Tuning a minibinder against a DUF4412 protein

The target was a DUF4412 domain-containing protein from a Marinimicrobia bacterium, possibly one domain of a longer chain. The site covered several of its strands, the adjoining loops and its C-terminal tail.

Target sequence: MNANEGYLLNIKISQSHINQHFNSAGTLYYFQNKEYVFDSMKERITYKNGTIKTVNKVEKQIIYDSDIENNLNIFDLFSFKENRIEIKDSFIENEMQIIIFSLDDWGINAKMWTNPITGKPKRILINLSVDESISLDIISSKIASKMEVPIIDVNDYEIIDLRE

Starting binder, 82 residues: SVVIYIDDEKAKRLLELLDEAEAKTSDEEIRKIIRQLRRLAGYKGKEISYRGLLEDFGIIKYVKRKNPEVLEILKRFDEEAL

This is the structural model for those sequences.
């Protein structure tokens, strides 16, 4: 798969902290070289070359941030760096293949549910601590190219650049 | 992200929190985060979009590992800003 090809995934993200939770749903366009676009009703987040671009569709603002070095984003699981994942266990339960693995950079175990026939992931659960977790539900997936990312018109948006 | 409004008093309180955080760390990645938050506090007098630190788990994990005291100060930043 070349640098212009990747995946289109319809996903739901749930993130829990002690007394707070965050939910989001949208389309993730993931490409090689840690480049992705997450597009939802309210915002579009683009990761490219160490820059995080957030388009707020409601407020018509574009925010630029710099990512920190060696940060591991949950979407980086789809960019897949094999030497950062250690498989601990794999078994079939309730007609799903369950994979237990660890993320070296995060230091905790994660659990993935996959379709045992197609191998496609359906859900990923990461428990970062006793009261911190991230859940990712993959509703559908297909191969896509960068040309399939919808074009949005942001010419009248206010730019807020937080980068140095 | 959520929409926030930063008036002059809020901006002062936010900058004081960032000064407190900066004094407690020499970690360059955390200082980079603090510098970006200082720029956010400079967008006074308008409604702006803010992706709170609680929405970026990778940053929370990194700061917690490096300096939990600074993480608590940055959480107070979110409480004041949001």
């Amino acid at each position: 798969m070349n640098a212009n090809e990747g995946y289109l995934l319809n996903i739901k993200i749930s993130q829990s902290h002690i007394n707070q939770h965050f939910n989001s749903a949208g389309t993730l366009y993931y490409f090689q070289n840690k480049e992705y676009v997450f597009d939802s009703m309210k915002e579009r987040i683009t990761y490219k070359n160490g820059t995080i671009k957030t388009v707020n569709k409601v407020e018509k603002q574009i925010i630029y941030d710099s990512d920190i070095e060696n940060n591991l984003n949950i979407f980086d699981l789809f960019s897949f760096k094999e030497n950062r994942i250690e498989i601990k266990d794999s078994f079939i339960e309730n007609e799903m293949q369950i994979i237990i693995f660890s993320l070296d950079d995060w230091g905790i175990n994660a659990k993935m549910w996959t379709n045992p026939i197609t191998g496609k992931p359906k859900r990923i659960l990461i428990n970062l601590s006793v009261d911190e977790s991230i859940s990712l539900d993959i509703i559908s997936s297909k191969i896509a190219s960068k040309m399939e990312v919808p074009i949005i018109d942001v010419n009248d948006y206010e730019i807020i650049d937080l980068r140095e | 992200s959520v929409v926030i409004y930063i008036d002059d008093e809020k901006a002062k309180r936010l900058l004081e929190l960032l000064d407190e955080a900066e004094a407690k760390t020499s970690d360059e990645e955390i200082r980079k985060i603090i510098r970006q938050l200082r720029r956010l506090a400079g967008y006074k007098g308008k409604e702006i979009s803010y992706r709170g630190l609680l929405e970026d788990f990778g940053i929370i994990k990194y700061v917690k590992r490096k300096n939990p005291e600074v993480l608590e100060i940055l959480k107070r930043f979110d409480e004041e800003a949001l």

At the outset, the binder's second helix lay along the target's tail near L162, its second strand met target Q61, and its third helix reached target W106, L128 and I134. Each mutant was compared with the best design so far, called the template. All structures and changes in binding described here were computed, not measured.

Mutant 1 changed R to Y at position 39, in the second helix. Our model suggested that this greatly hindered recognition of the target, and the template was kept. The arginine had lain along target L162, R163 and E164, hydrogen bonding to the tail's backbone. The mutant could not be placed reliably, but a rigid, uncharged ring was probably a poor substitute for a flexible, positive donor beside this acidic tail.

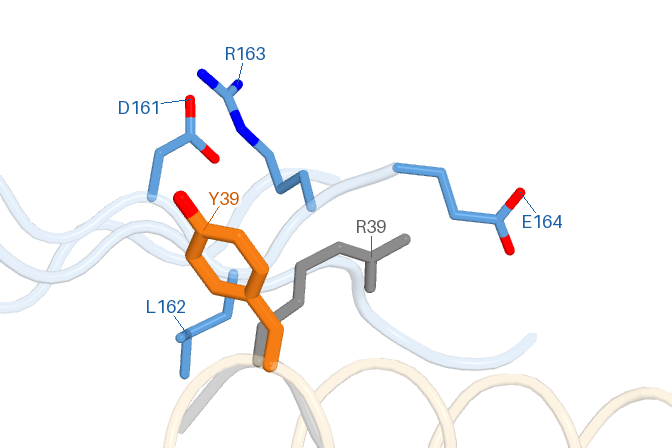
R to Y at position 39, laid onto the template's pose near target L162, R163 and E164, with the old side chain gray, the new one orange and target residues blue. In every panel, a dashed line is a polar contact in that particular model; a bond that most other predictions lack is treated as absent in the text.

Mutant 2 changed I to Y at position 60, in the third helix. The edit seemed to help predicted binding greatly, and this mutant became the template. Isoleucine had only grazed target H17. Tyrosine rested against target H17, L128 and E132 and hydrogen bonded to E132, so its advantage probably lay in a ring that spanned the gap and carried a hydroxyl to the carboxylate.

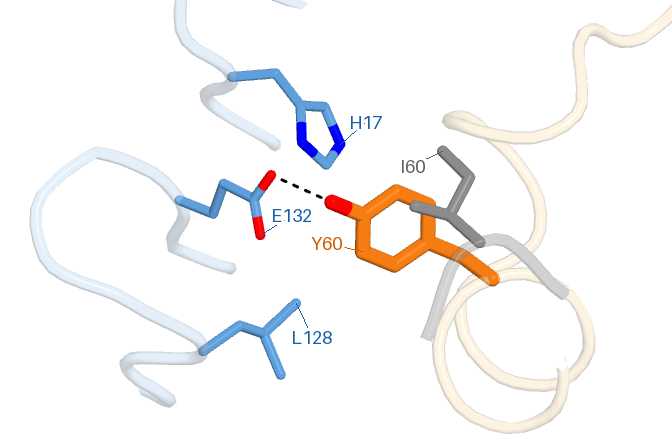
I to Y at position 60, with target H17, L128 and E132.

Mutant 3 changed Y to T at position 60. Against the template, it lost on predicted affinity and was set aside. Threonine kept none of the tyrosine's contacts with target H17, L128 and E132. It also has a hydroxyl, but apparently on too short a side chain to reach.

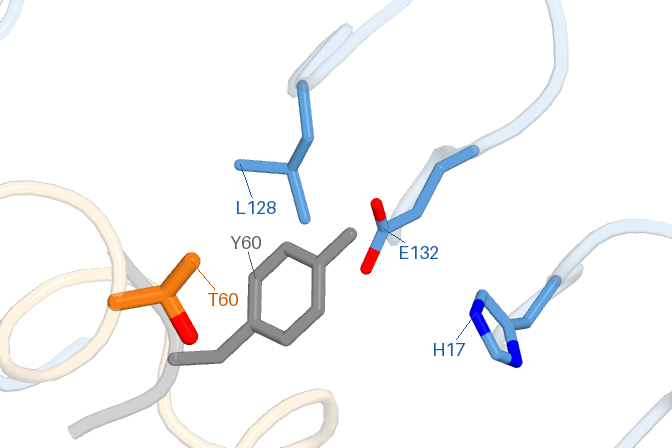
Y to T at position 60, with target H17, L128 and E132.

Mutant 4 changed I to R at position 48, Y to E at 60 and K to T at 64. It showed much poorer predicted binding and was dropped. In the template, I48 of the second strand touched target I160, while Y60 and K64 of the third helix held target E132 by a hydrogen bond and a salt bridge. No dependable pose emerged. Replacing both partners of E132 and bringing an acid nearby may have hurt, as may putting a charge against I160.

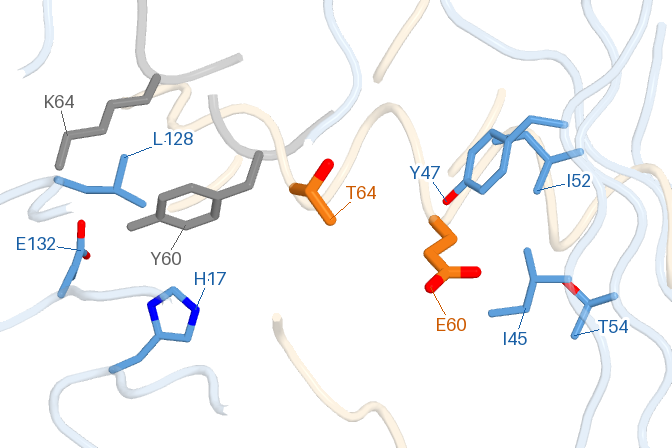
Y to E at position 60 and K to T at 64, laid onto the template's pose near target H17, L128 and E132.

Mutant 5 changed S to H at position 49, in the second strand. In a word, the prediction was worse, so serine stayed. Its side chain had hydrogen bonded to target N56 and Q61. Histidine kept the backbone bond to Q61 and touched target E59, but lost both side-chain bonds, and binder S1 let go of target E43. The ring was probably too bulky for this polar niche.

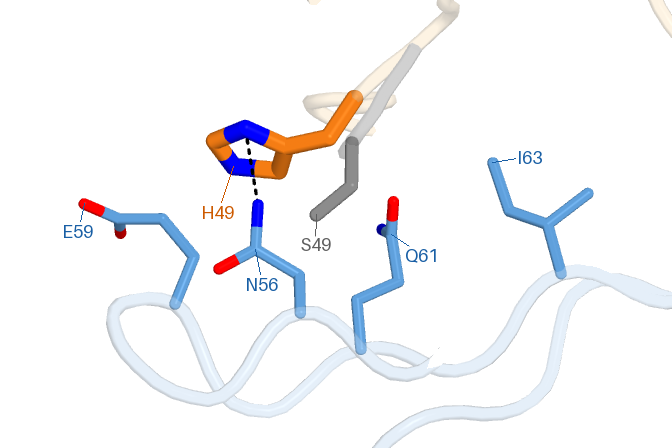
S to H at position 49, with target N56, E59, Q61 and I63.

Mutant 6 changed L to M at position 54, in the loop before the third helix. The modelled interaction was essentially unaffected, and the template stood. Leucine had touched target H17, Q20 and F22 and made a backbone hydrogen bond to H17. Methionine merely rested against H17, though binder K61 and K64 gained contacts that may have compensated.

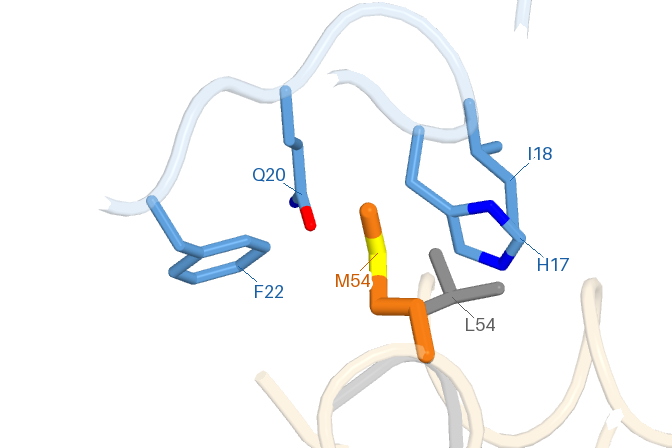
L to M at position 54, with target H17, Q20 and F22.

Mutant 7 changed Q to M at position 36, in the second helix, and K to L at 61, in the third. Our model suggested that the pair enhanced recognition, and it became the template. Methionine kept the glutamine's contacts with target D65, S66 and L162, though not its hydrogen bond to the S66 backbone. Leucine touched target I108 as well as W106, which lysine had already reached. Both edits put nonpolar side chains beside nonpolar target residues, a plausible gain that could not be divided between them.

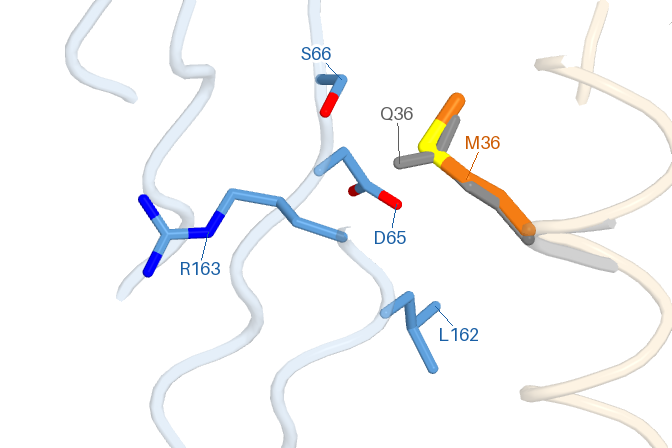
Q to M at position 36, with target D65, S66 and L162.

Mutant 8 changed I to V at position 4, G to N at 58 and D to N at 78. Together they seemed to help predicted binding, and all three entered the template. Position 4, in the first strand, had no lasting target contact either way, and N78, in the fourth helix, only brushed target I18. In the third helix, where glycine had made glancing contacts, N58 lay against target N73 and hydrogen bonded through its backbone to N71 and through its side chain to the I74 backbone. That made N58 the likeliest contributor, although it was never tested alone.

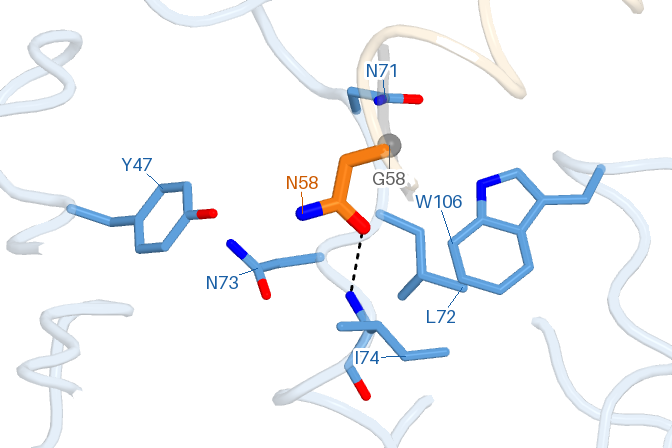
G to N at position 58, with target N71, N73 and I74.

Mutant 9 changed F to V at position 57 and L to W at 61, both in the third helix. It lost to the template on predicted affinity and was discarded. Valine kept target I134 but exchanged L128 for I74. Tryptophan added target I108 and I126 to the leucine's W106 and L128. The wider reach brought no net benefit, perhaps because moving the aromatic bulk along the helix spoiled the fit.

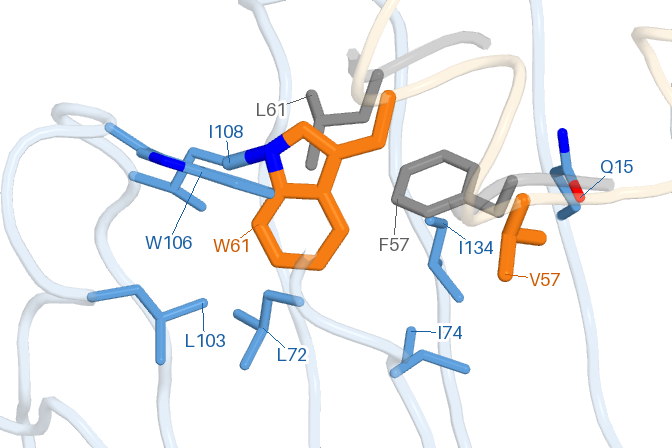
F to V at position 57 and L to W at 61, with target I74, W106, I108 and I134.

Mutant 10 changed E to K at position 29, L to I at 54 and I to A at 59. It showed poorer predicted binding and was not kept. In the second helix, K29 removed a like-charge pairing with target E69 and bonded to its backbone, but lost touch with target I68. I54 shifted its backbone bond from target H17 to Q15. In the third helix, A59 scarcely reached I68, against which isoleucine had rested. Uncovering I68 may have outweighed the better charge match.

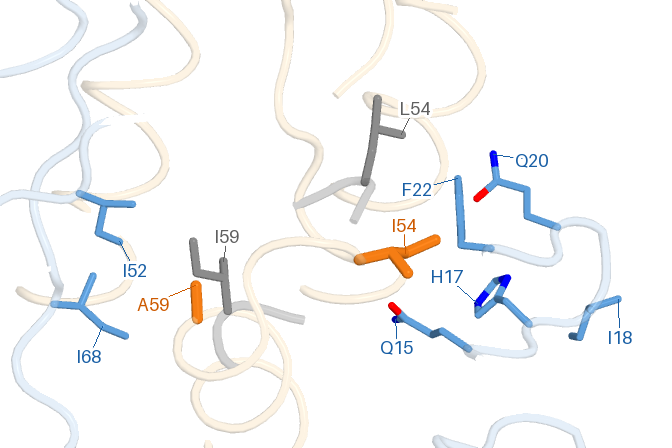
L to I at position 54 and I to A at 59, with target Q15, H17 and I68.

Mutant 11 changed E to I at position 29 and M to H at 36. The prediction, in short, was far worse, and the template remained. I29 still touched target I68, without the charge opposing E69. H36 kept the methionine's neighbours, target D65, S66 and L162, and added a hydrogen bond to D65. These local contacts did not explain the decline, though binder E55, D56 and Y60 lost contacts farther away.

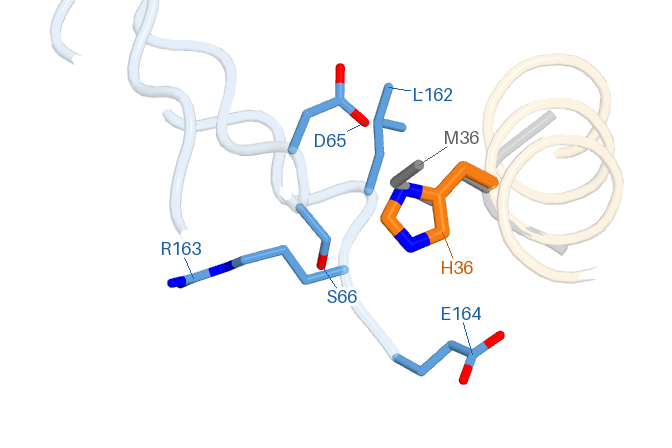
M to H at position 36, with target D65, S66 and L162.

Mutant 12 changed I to P at position 48 and Y to W at 60. The modelled interaction suffered badly, and neither edit was retained. Proline still touched target I160, but lacks a backbone NH and may have distorted the strand. Tryptophan kept target H17 and I18 but lost E132, including the tyrosine's hydrogen bond. Either edit could have been responsible.

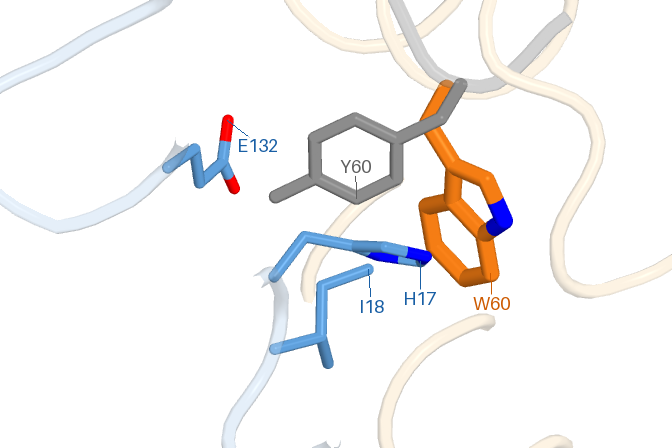
Y to W at position 60, with target H17, I18 and E132.

Mutant 13 changed M to F at position 36. Our model suggested that this severely hindered recognition, so methionine stayed. Where methionine had nestled against target D65, S66 and L162, phenylalanine only skimmed them. Being nonpolar was evidently not enough, and the spot probably needed a slender chain able to bend into place.

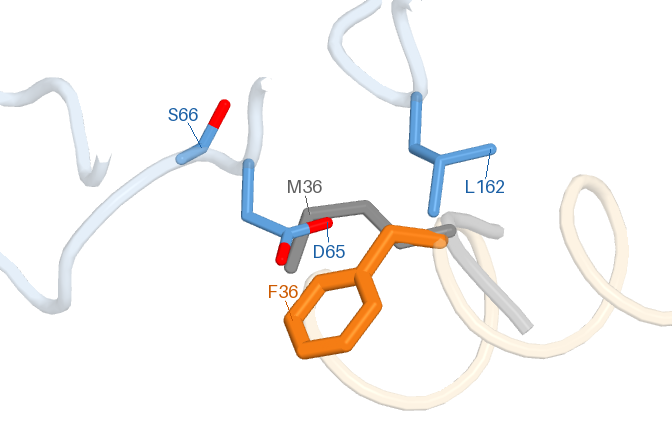
M to F at position 36, with target D65, S66 and L162.

Mutant 14 changed M to K at position 36, D to I at 56 and L to Q at 61. The set seemed to hurt predicted binding greatly and was abandoned. K36 formed a salt bridge with target D65 but lost S66. I56, in the loop, gave up the aspartate's hydrogen bond to target Y47. Q61 kept target W106 and traded L128 for I108. The salt bridge apparently could not repay a lost hydrogen bond and two polar groups set beside nonpolar surfaces.

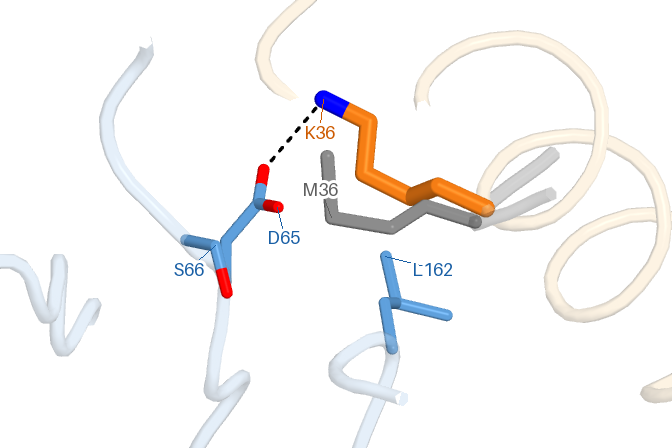
M to K at position 36, with target D65, S66 and L162.

Mutant 15 changed L to F at position 40, L to M at 61 and K to Y at 64. Against the template it lost on predicted affinity, and it went no further. F40, in the second helix, touched target L162 as leucine had, and M61 added target I108 to W106 and L128. Y64 lost the lysine's salt bridge to target E132 and most of its contact with L128, the most visible cost, though not an isolated one.

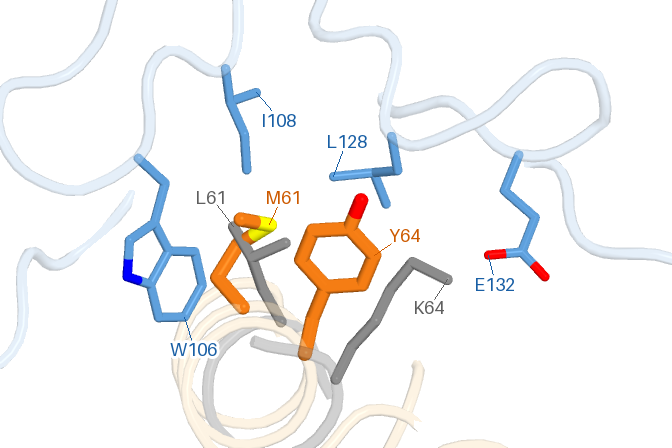
L to M at position 61 and K to Y at 64, with target W106, I108, L128 and E132.

Mutant 16 changed S to R at position 1, R to P at 35 and R to F at 39. It showed much poorer predicted binding, leaving the template in place. At the N-terminus, R1 exchanged hydrogen bonds with target E43 for one with T54 and a salt bridge with D65. P35 lost the salt bridge to target E164 and probably disturbed the second helix. F39 touched target I160 and L162 but lost E164 and the bond to the R163 backbone, echoing the removal of that arginine in mutant 1.

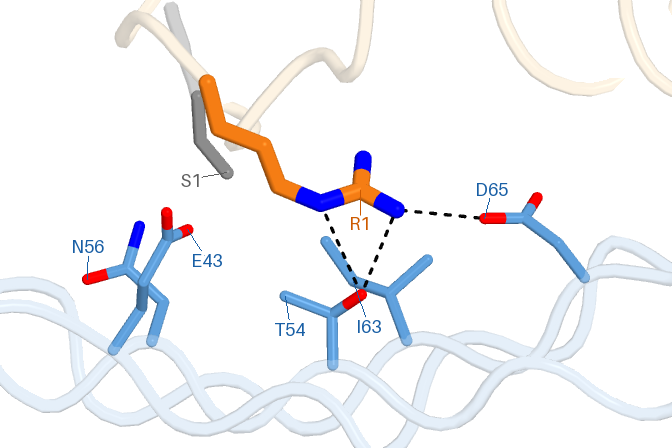
S to R at position 1, with target E43, T54 and D65.

The best design was mutant 8, predicted to bind far better than the start, with a confidently modelled interface. It carried I to V at position 4, Q to M at 36, G to N at 58, I to Y at 60, K to L at 61 and D to N at 78.

Final sequence: SVVVYIDDEKAKRLLELLDEAEAKTSDEEIRKIIRMLRRLAGYKGKEISYRGLLEDFNIYLYVKRKNPEVLEILKRFNEEAL

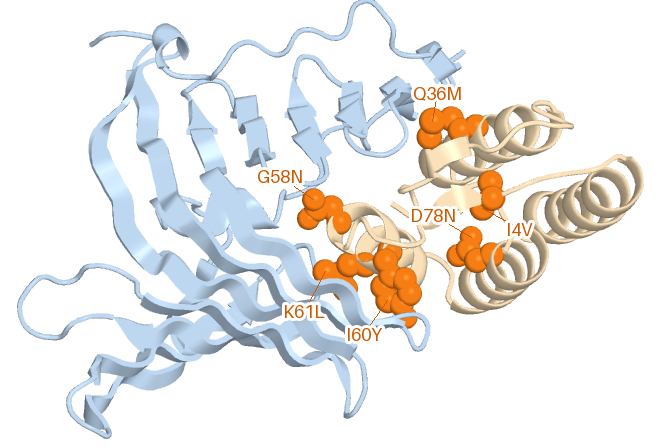
The final complex, with the target pale blue, the binder pale orange and side chains that differ from the start as orange spheres.

The predictions favored a binder that held both the target's tail and the surface around L128 and E132. Single edits gave the clearest guidance: tyrosine at binder position 60 to reach target E132, arginine at 39 along the tail, a small hydrogen-bonding serine at 49 beside target Q61, and flexible methionine over phenylalanine at 36 against target L162. Position 54 tolerated either leucine or methionine.

Combined edits gave weaker support for nonpolar side chains at binder positions 48, 57, 59 and 61, facing target I160, I134, I68 and W106 respectively. They also favored asparagine at 58, aspartate at 56 for target Y47, and positive charges at 35 and 64 for target E164 and E132. The models argued against rings at 36, 39 and 49, a short side chain at 60 and, less certainly, proline within the contacting helix or strand. New salt bridges and wider contacts did not improve the predictions when they came with the loss of established ones.